# Reading a nanobody interface on a DUF4242 protein, swap by swap

The target, from a bacterial DUF4242 domain-containing protein: MPRFIIERNIPQAGDWSDEEADDVTAKSEEVLANLPDVQWQLSYVVDDKLYCVYDAPDAESVNEHARRGGFPADKVSEVRRIIDPTSGGR

The starting nanobody: QWQLVESGGGLVQAGGSLRLSCTASGFTSITYLTAWYRQTAGNEREWVAFIIRYGFTKYAKSVKGRFTISRDNAKNTVYLQMNSLKPEDTAVYYCATKAREPGEIDEYLYWGQGTPVTVSS

The predicted pose of the binder on its target:
């Protein structure tokens, strides 16, 4: 299944309280309950941005999750290859 | 074809109130986040508040408790209610909204032209 990285520019996301993060999580899970082909893997929250990792059949399915949830999706990138310290080998 | 129009700025005495509006006219795209920024002469734009389409809001520390952001989806309008205004709130206020054009994967940030607010002591 294809993997996508979604960038969401949200001012002061890194300053979220636990309650604010829980609210965002709960909203995402509510939407995902009706999108079985879209699998949320994780999200990295930095100062003013989220990097969200999803497995989905296409970018349109990722955008449908954003549309239903009302989440921003500034950039949607399909992962073409994964490299790590072991991939440069012998 | 479409544009963001801010309104509601003006001159007000300290302690007073104003309500700013940001209306998207001719809008063909879903908006996901709308934010207010403000700018004083010679400085960079400062973030004030945002609202995400599902209702999540957040405020800069300098305005929290005094300003309230809200939206009316039927009117395609986002409001910034500014209470207990201080001379430090004097600025040109800009709305910015994120929207995806039909057929595009990415969202783009669109800016209004700004509405000036002056708070006199």
């Amino acid at each position: 299944m294809p993997r996508f990285i979604i960038e969401r520019n949200i001012p002061q996301a890194g300053d979220w309280s636990d309650e604010e993060a829980d609210d965002v999580t709960a909203k995402s899970e509510e939407v995902l309950a009706n999108l079985p082909d879209v699998q949320w893997q994780l999200s990295y929250v930095v100062d003013d941005k989220l990097y969200c990792v999803y497995d989905a059949p296409d970018a349109e399915s990722v955008n449908e999750h954003a549309r239903r949830g009302g989440f921003p999706a500034d950039k949607v990138s399909e992962v073409r290859r994964i490299i790590d310290p072991t991939s440069g080998g012998r | 074809q479409w544009q963001l129009v801010e309104s509601g700025g003006g001159l007000v005495q300290a302690g007073g109130s104003l309500r700013l509006s940001c209306t998207a006219s001719g809008f063909t795209s879903i908006t996901y986040l709308t934010a207010w920024y403000r700018q004083t002469a010679g400085n960079e734009r400062e973030w004030v508040a945002f609202i995400i389409r599902y209702g999540f809001t957040k405020y800069a520390k300098s305005v929290k408790g005094r300003f309230t952001i809200s939206r009316d989806n039927a009117k395609n309008t986002v409001y910034l209610q500014m209470n207990s205004l201080k001379p430090e709130d004097t600025a040109v206020y800009y709305c910015a909204t994120k929207a995806r054009e039909p057929g595009e994967i990415d969202e783009y940030l669109y800016w209004g032209q700004g509405t000036p607010v002056t708070v006199s002591s």

The site centered on two target loops, one bearing I10 and P11, the other G70, F71 and P72. Together with W16 and V24, they offered a largely nonpolar surface. Around it lay polar and charged residues, including E20, D23, K27, N63 and R67 on helices and D74 and K75 on a strand.

Each step made one swap in the parent sequence, meaning the best nanobody so far. All structures, and all calls on whether binding rose, fell or held steady, were computed rather than measured. Residues are numbered sequentially along each chain, without an antibody numbering scheme.

## Step 1: R100L

With R100L in the binder's CDR3 loop, predicted affinity fell. The arginine had rested against target N63 and formed a hydrogen bond with it. A leucine side chain cannot make that bond, which is a plausible reason for the drop, although the variant could not be placed reliably on the target.

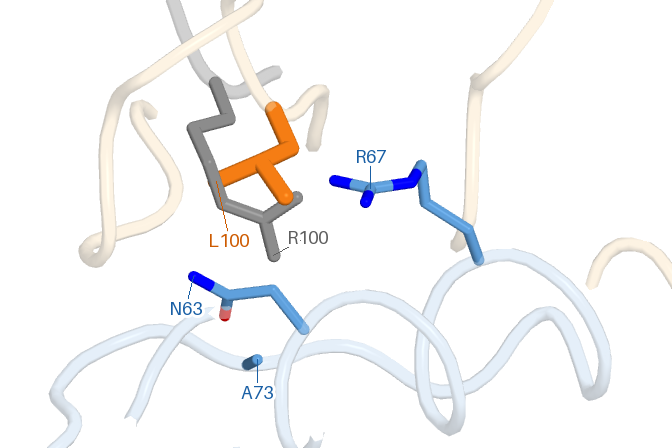
The R100L swap near target N63, R67 and A73, with the old side chain in gray, the new one in orange and target residues in blue. Each close-up shows one of several predicted models, with close polar atoms joined by dashes; the text follows the consensus of the predictions, so the two can differ.

## Step 2: I105N

The CDR3 swap I105N left predicted affinity about the same, and the parent sequence was kept. Isoleucine had touched target A59 and V76, while the asparagine's placement was uncertain. That a polar residue did about as well suggests those nonpolar contacts contributed little.

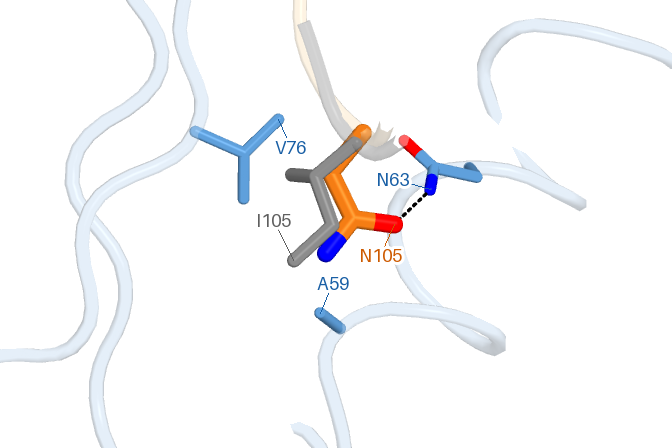
I105N alongside target A59, N63 and V76.

## Step 3: E107I

E107I, also in CDR3, was expected to give a weaker binder. The glutamate had lain against target P72 and A73, bonding to the backbone of A73, while its own backbone bonded to that of target D74. Isoleucine removed a negative charge close to D74, but losing the side-chain hydrogen bond may have outweighed that relief. Its own contacts were unresolved.

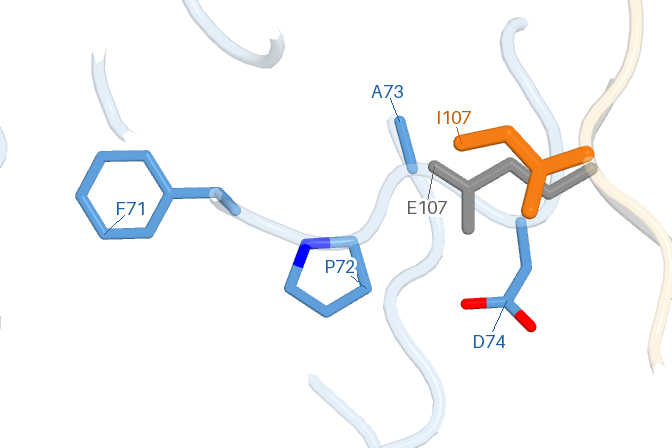
E107I overlaid on the parent's pose, with target F71, P72, A73 and D74.

## Step 4: E107P

Proline at the same position, E107P, lowered predicted affinity too. No dependable model of the complex emerged, but proline lacks both the carboxylate and the backbone NH of glutamate. It could therefore have disrupted the bonds to both target A73 and D74.

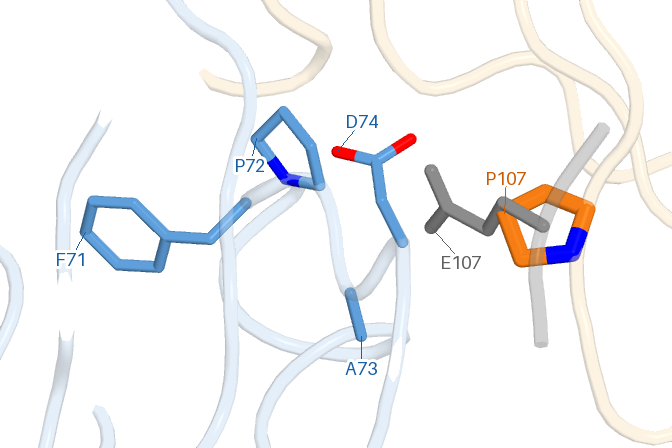
E107P beside target residues F71 through D74.

## Step 5: I52W

In CDR2, I52W produced what was expected to be a weaker binder. Isoleucine had nestled against target I10 and P72, in the middle of the site. Tryptophan is also hydrophobic but much larger, so crowding is a reasonable guess, though there was no trustworthy structure to confirm it.

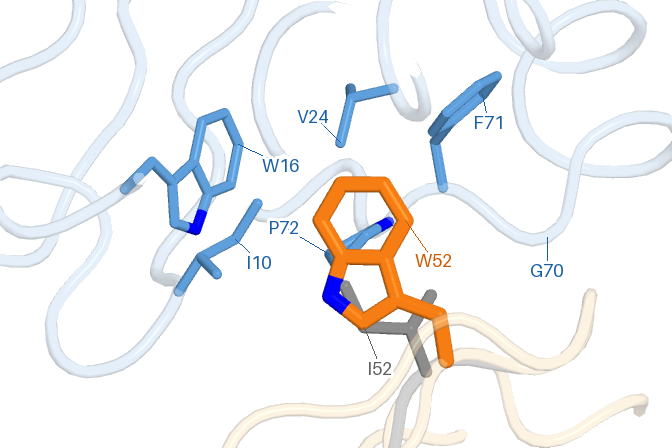
I52W among target I10, W16, V24, G70, F71 and P72.

## Step 6: D106E

After D106E in CDR3, predicted affinity dropped. The aspartate had contacted target K75 and made a hydrogen bond to the backbone of V76. Glutamate keeps the charge but adds a methylene group, which may have spoiled the geometry of that bond. Where the longer side chain settled was unclear.

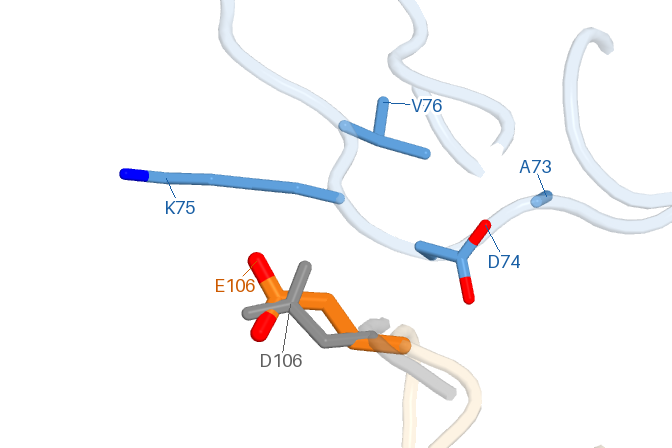
D106E next to target A73, D74, K75 and V76.

## Step 7: Y54G

The CDR2 variant Y54G was expected to bind more weakly. Tyrosine had leaned on target K27 and F71, whose long aliphatic stem and aromatic ring both suit a flat side chain. Glycine leaves nothing to cover that surface and also loosens the backbone. Either could have mattered, as the variant's binding mode was uncertain.

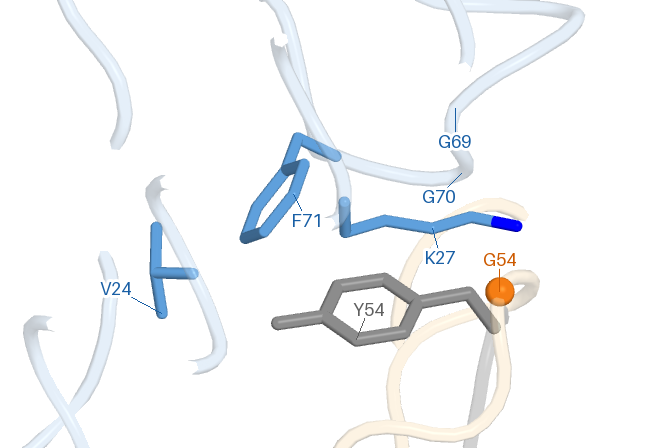
Y54G with target V24, K27, G69, G70 and F71.

## Step 8: L33H

L33H, in CDR1, reduced predicted affinity. Leucine had made nonpolar contact with target I10 and P72. Histidine could not be positioned with confidence, but its polar ring is probably a poor match for side chains that offer no hydrogen-bonding partners.

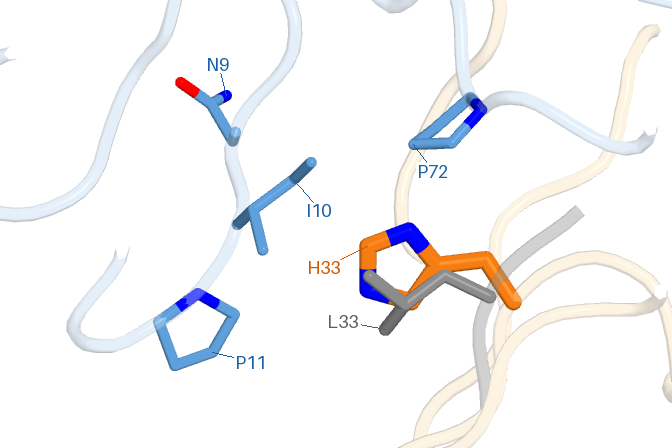
L33H superimposed on the parent's pose, near target N9, I10, P11 and P72.

## Step 9: F56R

Making the CDR2 swap F56R gave a weaker predicted binder. Phenylalanine had covered target W16, E20 and V24. Arginine might in principle pair with E20, but no reliable structure supported that. The likelier reading is that W16 and V24 were better served by an uncharged ring.

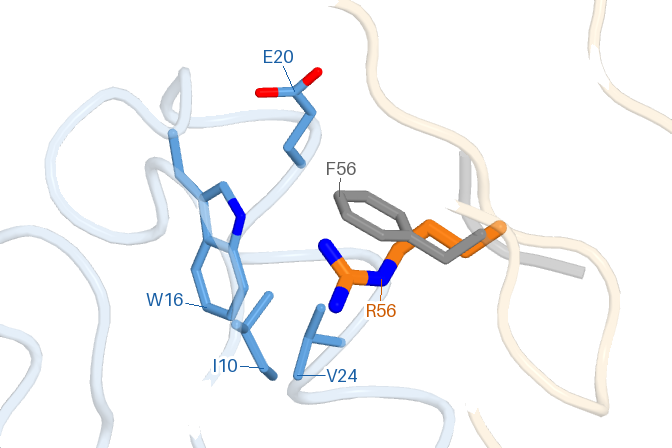
F56R laid onto the parent's pose, with target I10, W16, E20 and V24.

## Step 10: R100Q

With R100Q in CDR3, predicted affinity fell. Unlike leucine, glutamine could in principle replace arginine's hydrogen bond to target N63, though its contacts were not established. Taken together, the two swaps suggest that polarity alone was not enough, and that arginine's reach or positive charge mattered.

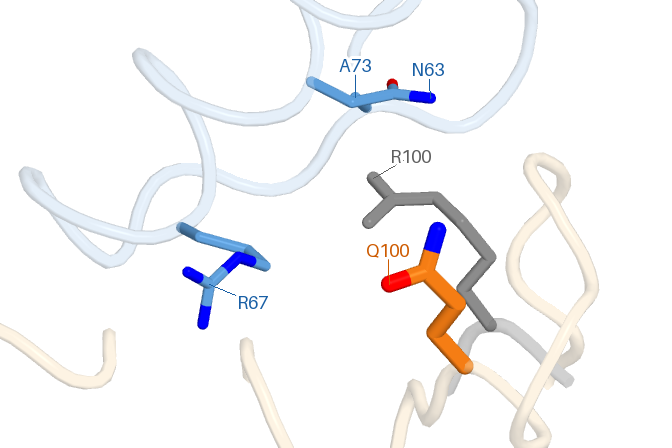
R100Q near target N63, R67 and A73.

## Step 11: L33Q

L33Q in CDR1 was expected to weaken binding, so the starting nanobody remained the parent sequence. Glutamine is more flexible than histidine, yet it too yielded no convincing pose. Both results fit a preference for a nonpolar side chain against target I10 and P72.

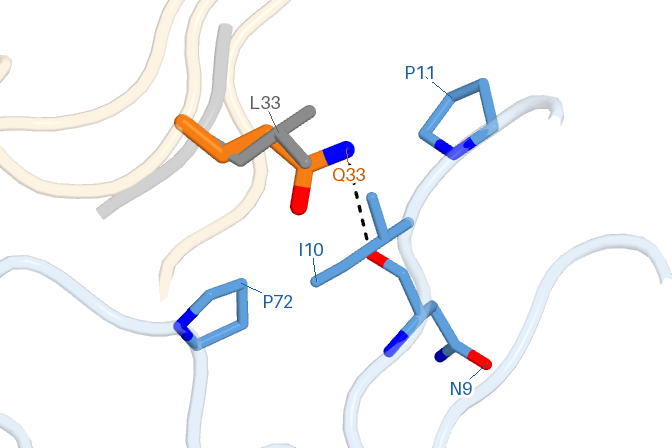
L33Q beside target N9, I10, P11 and P72.

## Step 12: I52L

With I52L in CDR2, predicted affinity rose, and the variant became the parent sequence. Leucine kept the contact with target P72 but gave up the one with I10, while nearby binder Y54 gained a hydrogen bond to target D23.

Leucine has the same size as isoleucine but branches farther from the backbone. It may have let the loop settle differently without adding the bulk of tryptophan. The contacts at position 52 alone do not explain the gain.

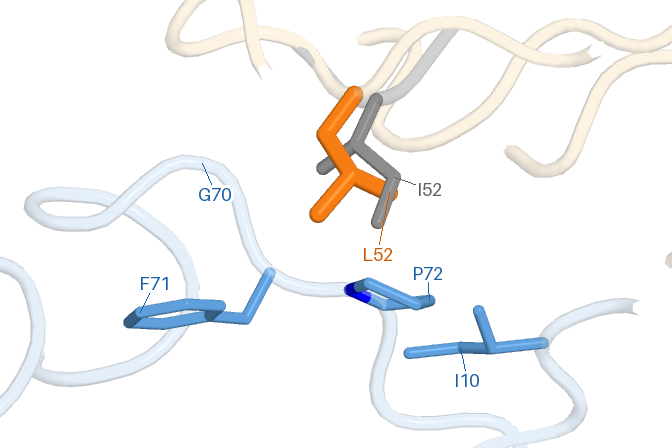
I52L with target I10, G70, F71 and P72.

## Step 13: Y54M

Y54M, made on the new parent sequence, was expected to be a weaker binder and was set aside. Tyrosine had been bonding to target D23 as well as touching K27 and F71. Methionine's placement was uncertain, but it has neither a ring nor a hydroxyl. Alongside the glycine result, this suggests the position needed more than general hydrophobicity.

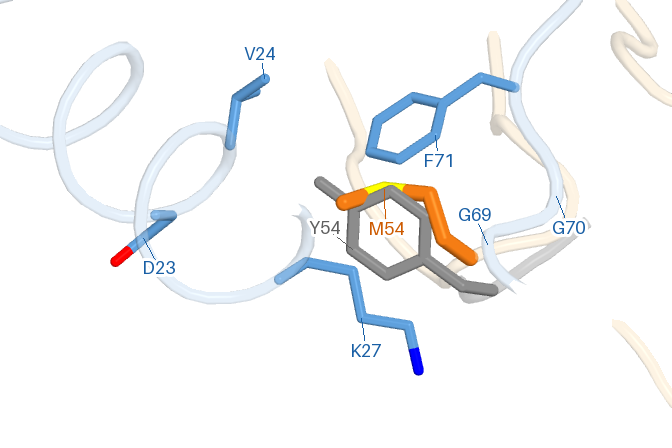
Y54M among target D23, V24, K27, G69, G70 and F71.

## Step 14: R53G

R53G in CDR2 raised predicted affinity sharply and was carried forward with I52L. Arginine had simply rested against target G70, whereas glycine formed a hydrogen bond with it, backbone to backbone. Having no side chain, glycine can approach closely and adopt angles that are difficult for other residues, which may have made that bond possible.

The gain came even though binder Y54 lost its bond to target D23 and binder E107 lost a main-chain bond with target A73.

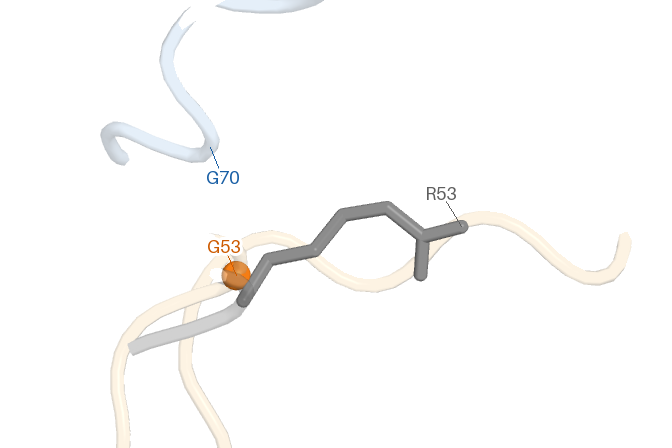
R53G facing target G70.

## Step 15: G53T

With G53T, predicted affinity fell steeply, so glycine stayed. Threonine only grazed target G70, the backbone hydrogen bond was gone, and binder L33 lost contact with target I10. Since both long arginine and short, branched threonine did far worse than glycine, a side chain here probably interfered with the close fit of the two backbones.

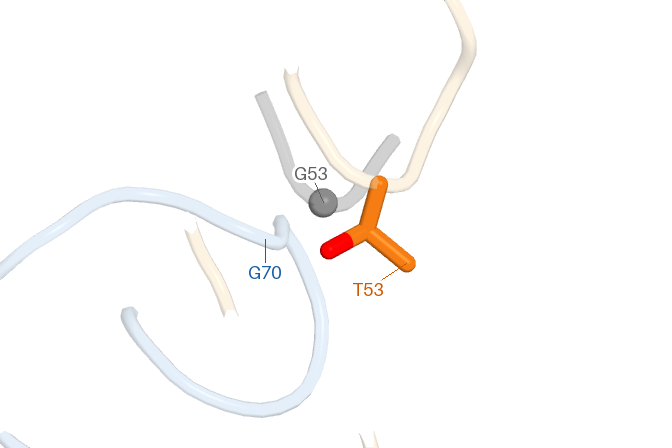
G53T facing target G70.

## Step 16: F50Y

F50Y in CDR2 was expected to make a stronger binder and was kept. Tyrosine preserved phenylalanine's contacts with target I10 and P11 and added a hydrogen bond to target W16. Binder Y54 also regained its bond to target D23. The new hydroxyl seems to have found a polar partner at no cost to the ring's packing.

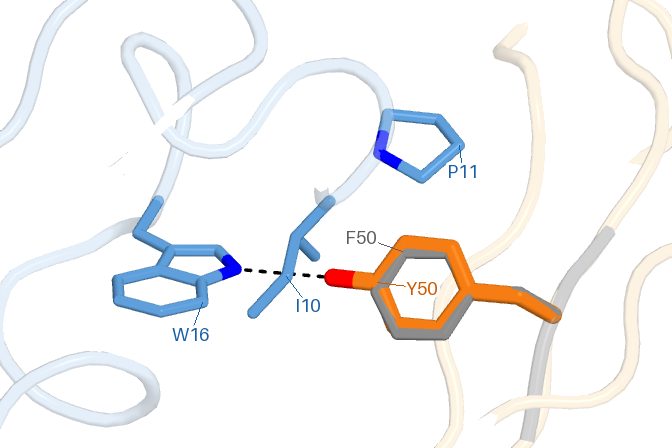
F50Y beside target I10, P11 and W16.

## The resulting nanobody

The best design overall carried F50Y/I52L/R53G, all in CDR2. It was expected to be a far stronger binder than the starting nanobody, and its interface was modelled with confidence.

Its sequence: QWQLVESGGGLVQAGGSLRLSCTASGFTSITYLTAWYRQTAGNEREWVAYILGYGFTKYAKSVKGRFTISRDNAKNTVYLQMNSLKPEDTAVYYCATKAREPGEIDEYLYWGQGTPVTVSS

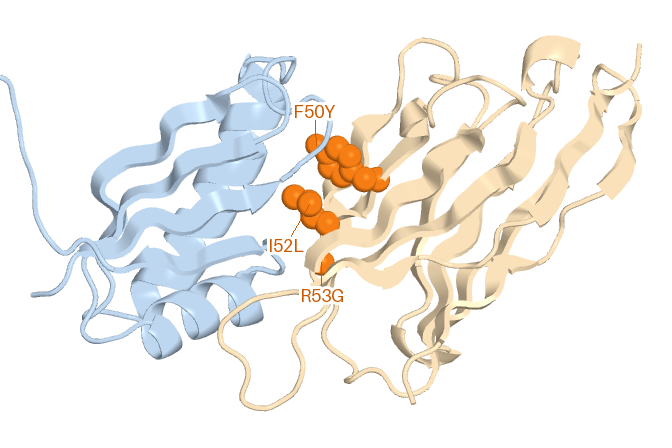
The whole final complex, with the target in pale blue, the binder in pale orange and the F50Y/I52L/R53G changes as orange spheres.

## What this target wants from a binder

At the center, the predictions favored nonpolar side chains of moderate size. Binder L33 met target I10 and P72 and outperformed both polar replacements, while leucine was the best residue tried at position 52. Next to it, glycine was strongly favored at 53, where it bonded to the backbone of target G70.

Aromatic residues carried much of the surrounding interface. Tyrosines at binder positions 50 and 54 combined packing with hydrogen bonds to target W16 and D23, respectively, and F56 covered target W16 and V24. Binder I30, Y32 and W47 added contacts, and K58 and K98 formed salt bridges with target E20 and D74, but these five positions were never varied.

In CDR3, the predictions favored particular polar side chains: arginine at 100 for target N63, and glutamate at 107 for the backbone of target A73. Aspartate was preferred to glutamate at 106, although it was not among the final model's contacts. Position 105 tolerated asparagine.

The predictions argued against polar residues at 33, a bulky ring at 52, a side chain at 53, removing the rings at 54 or 56, and giving up the charged side chains at 100 or 107.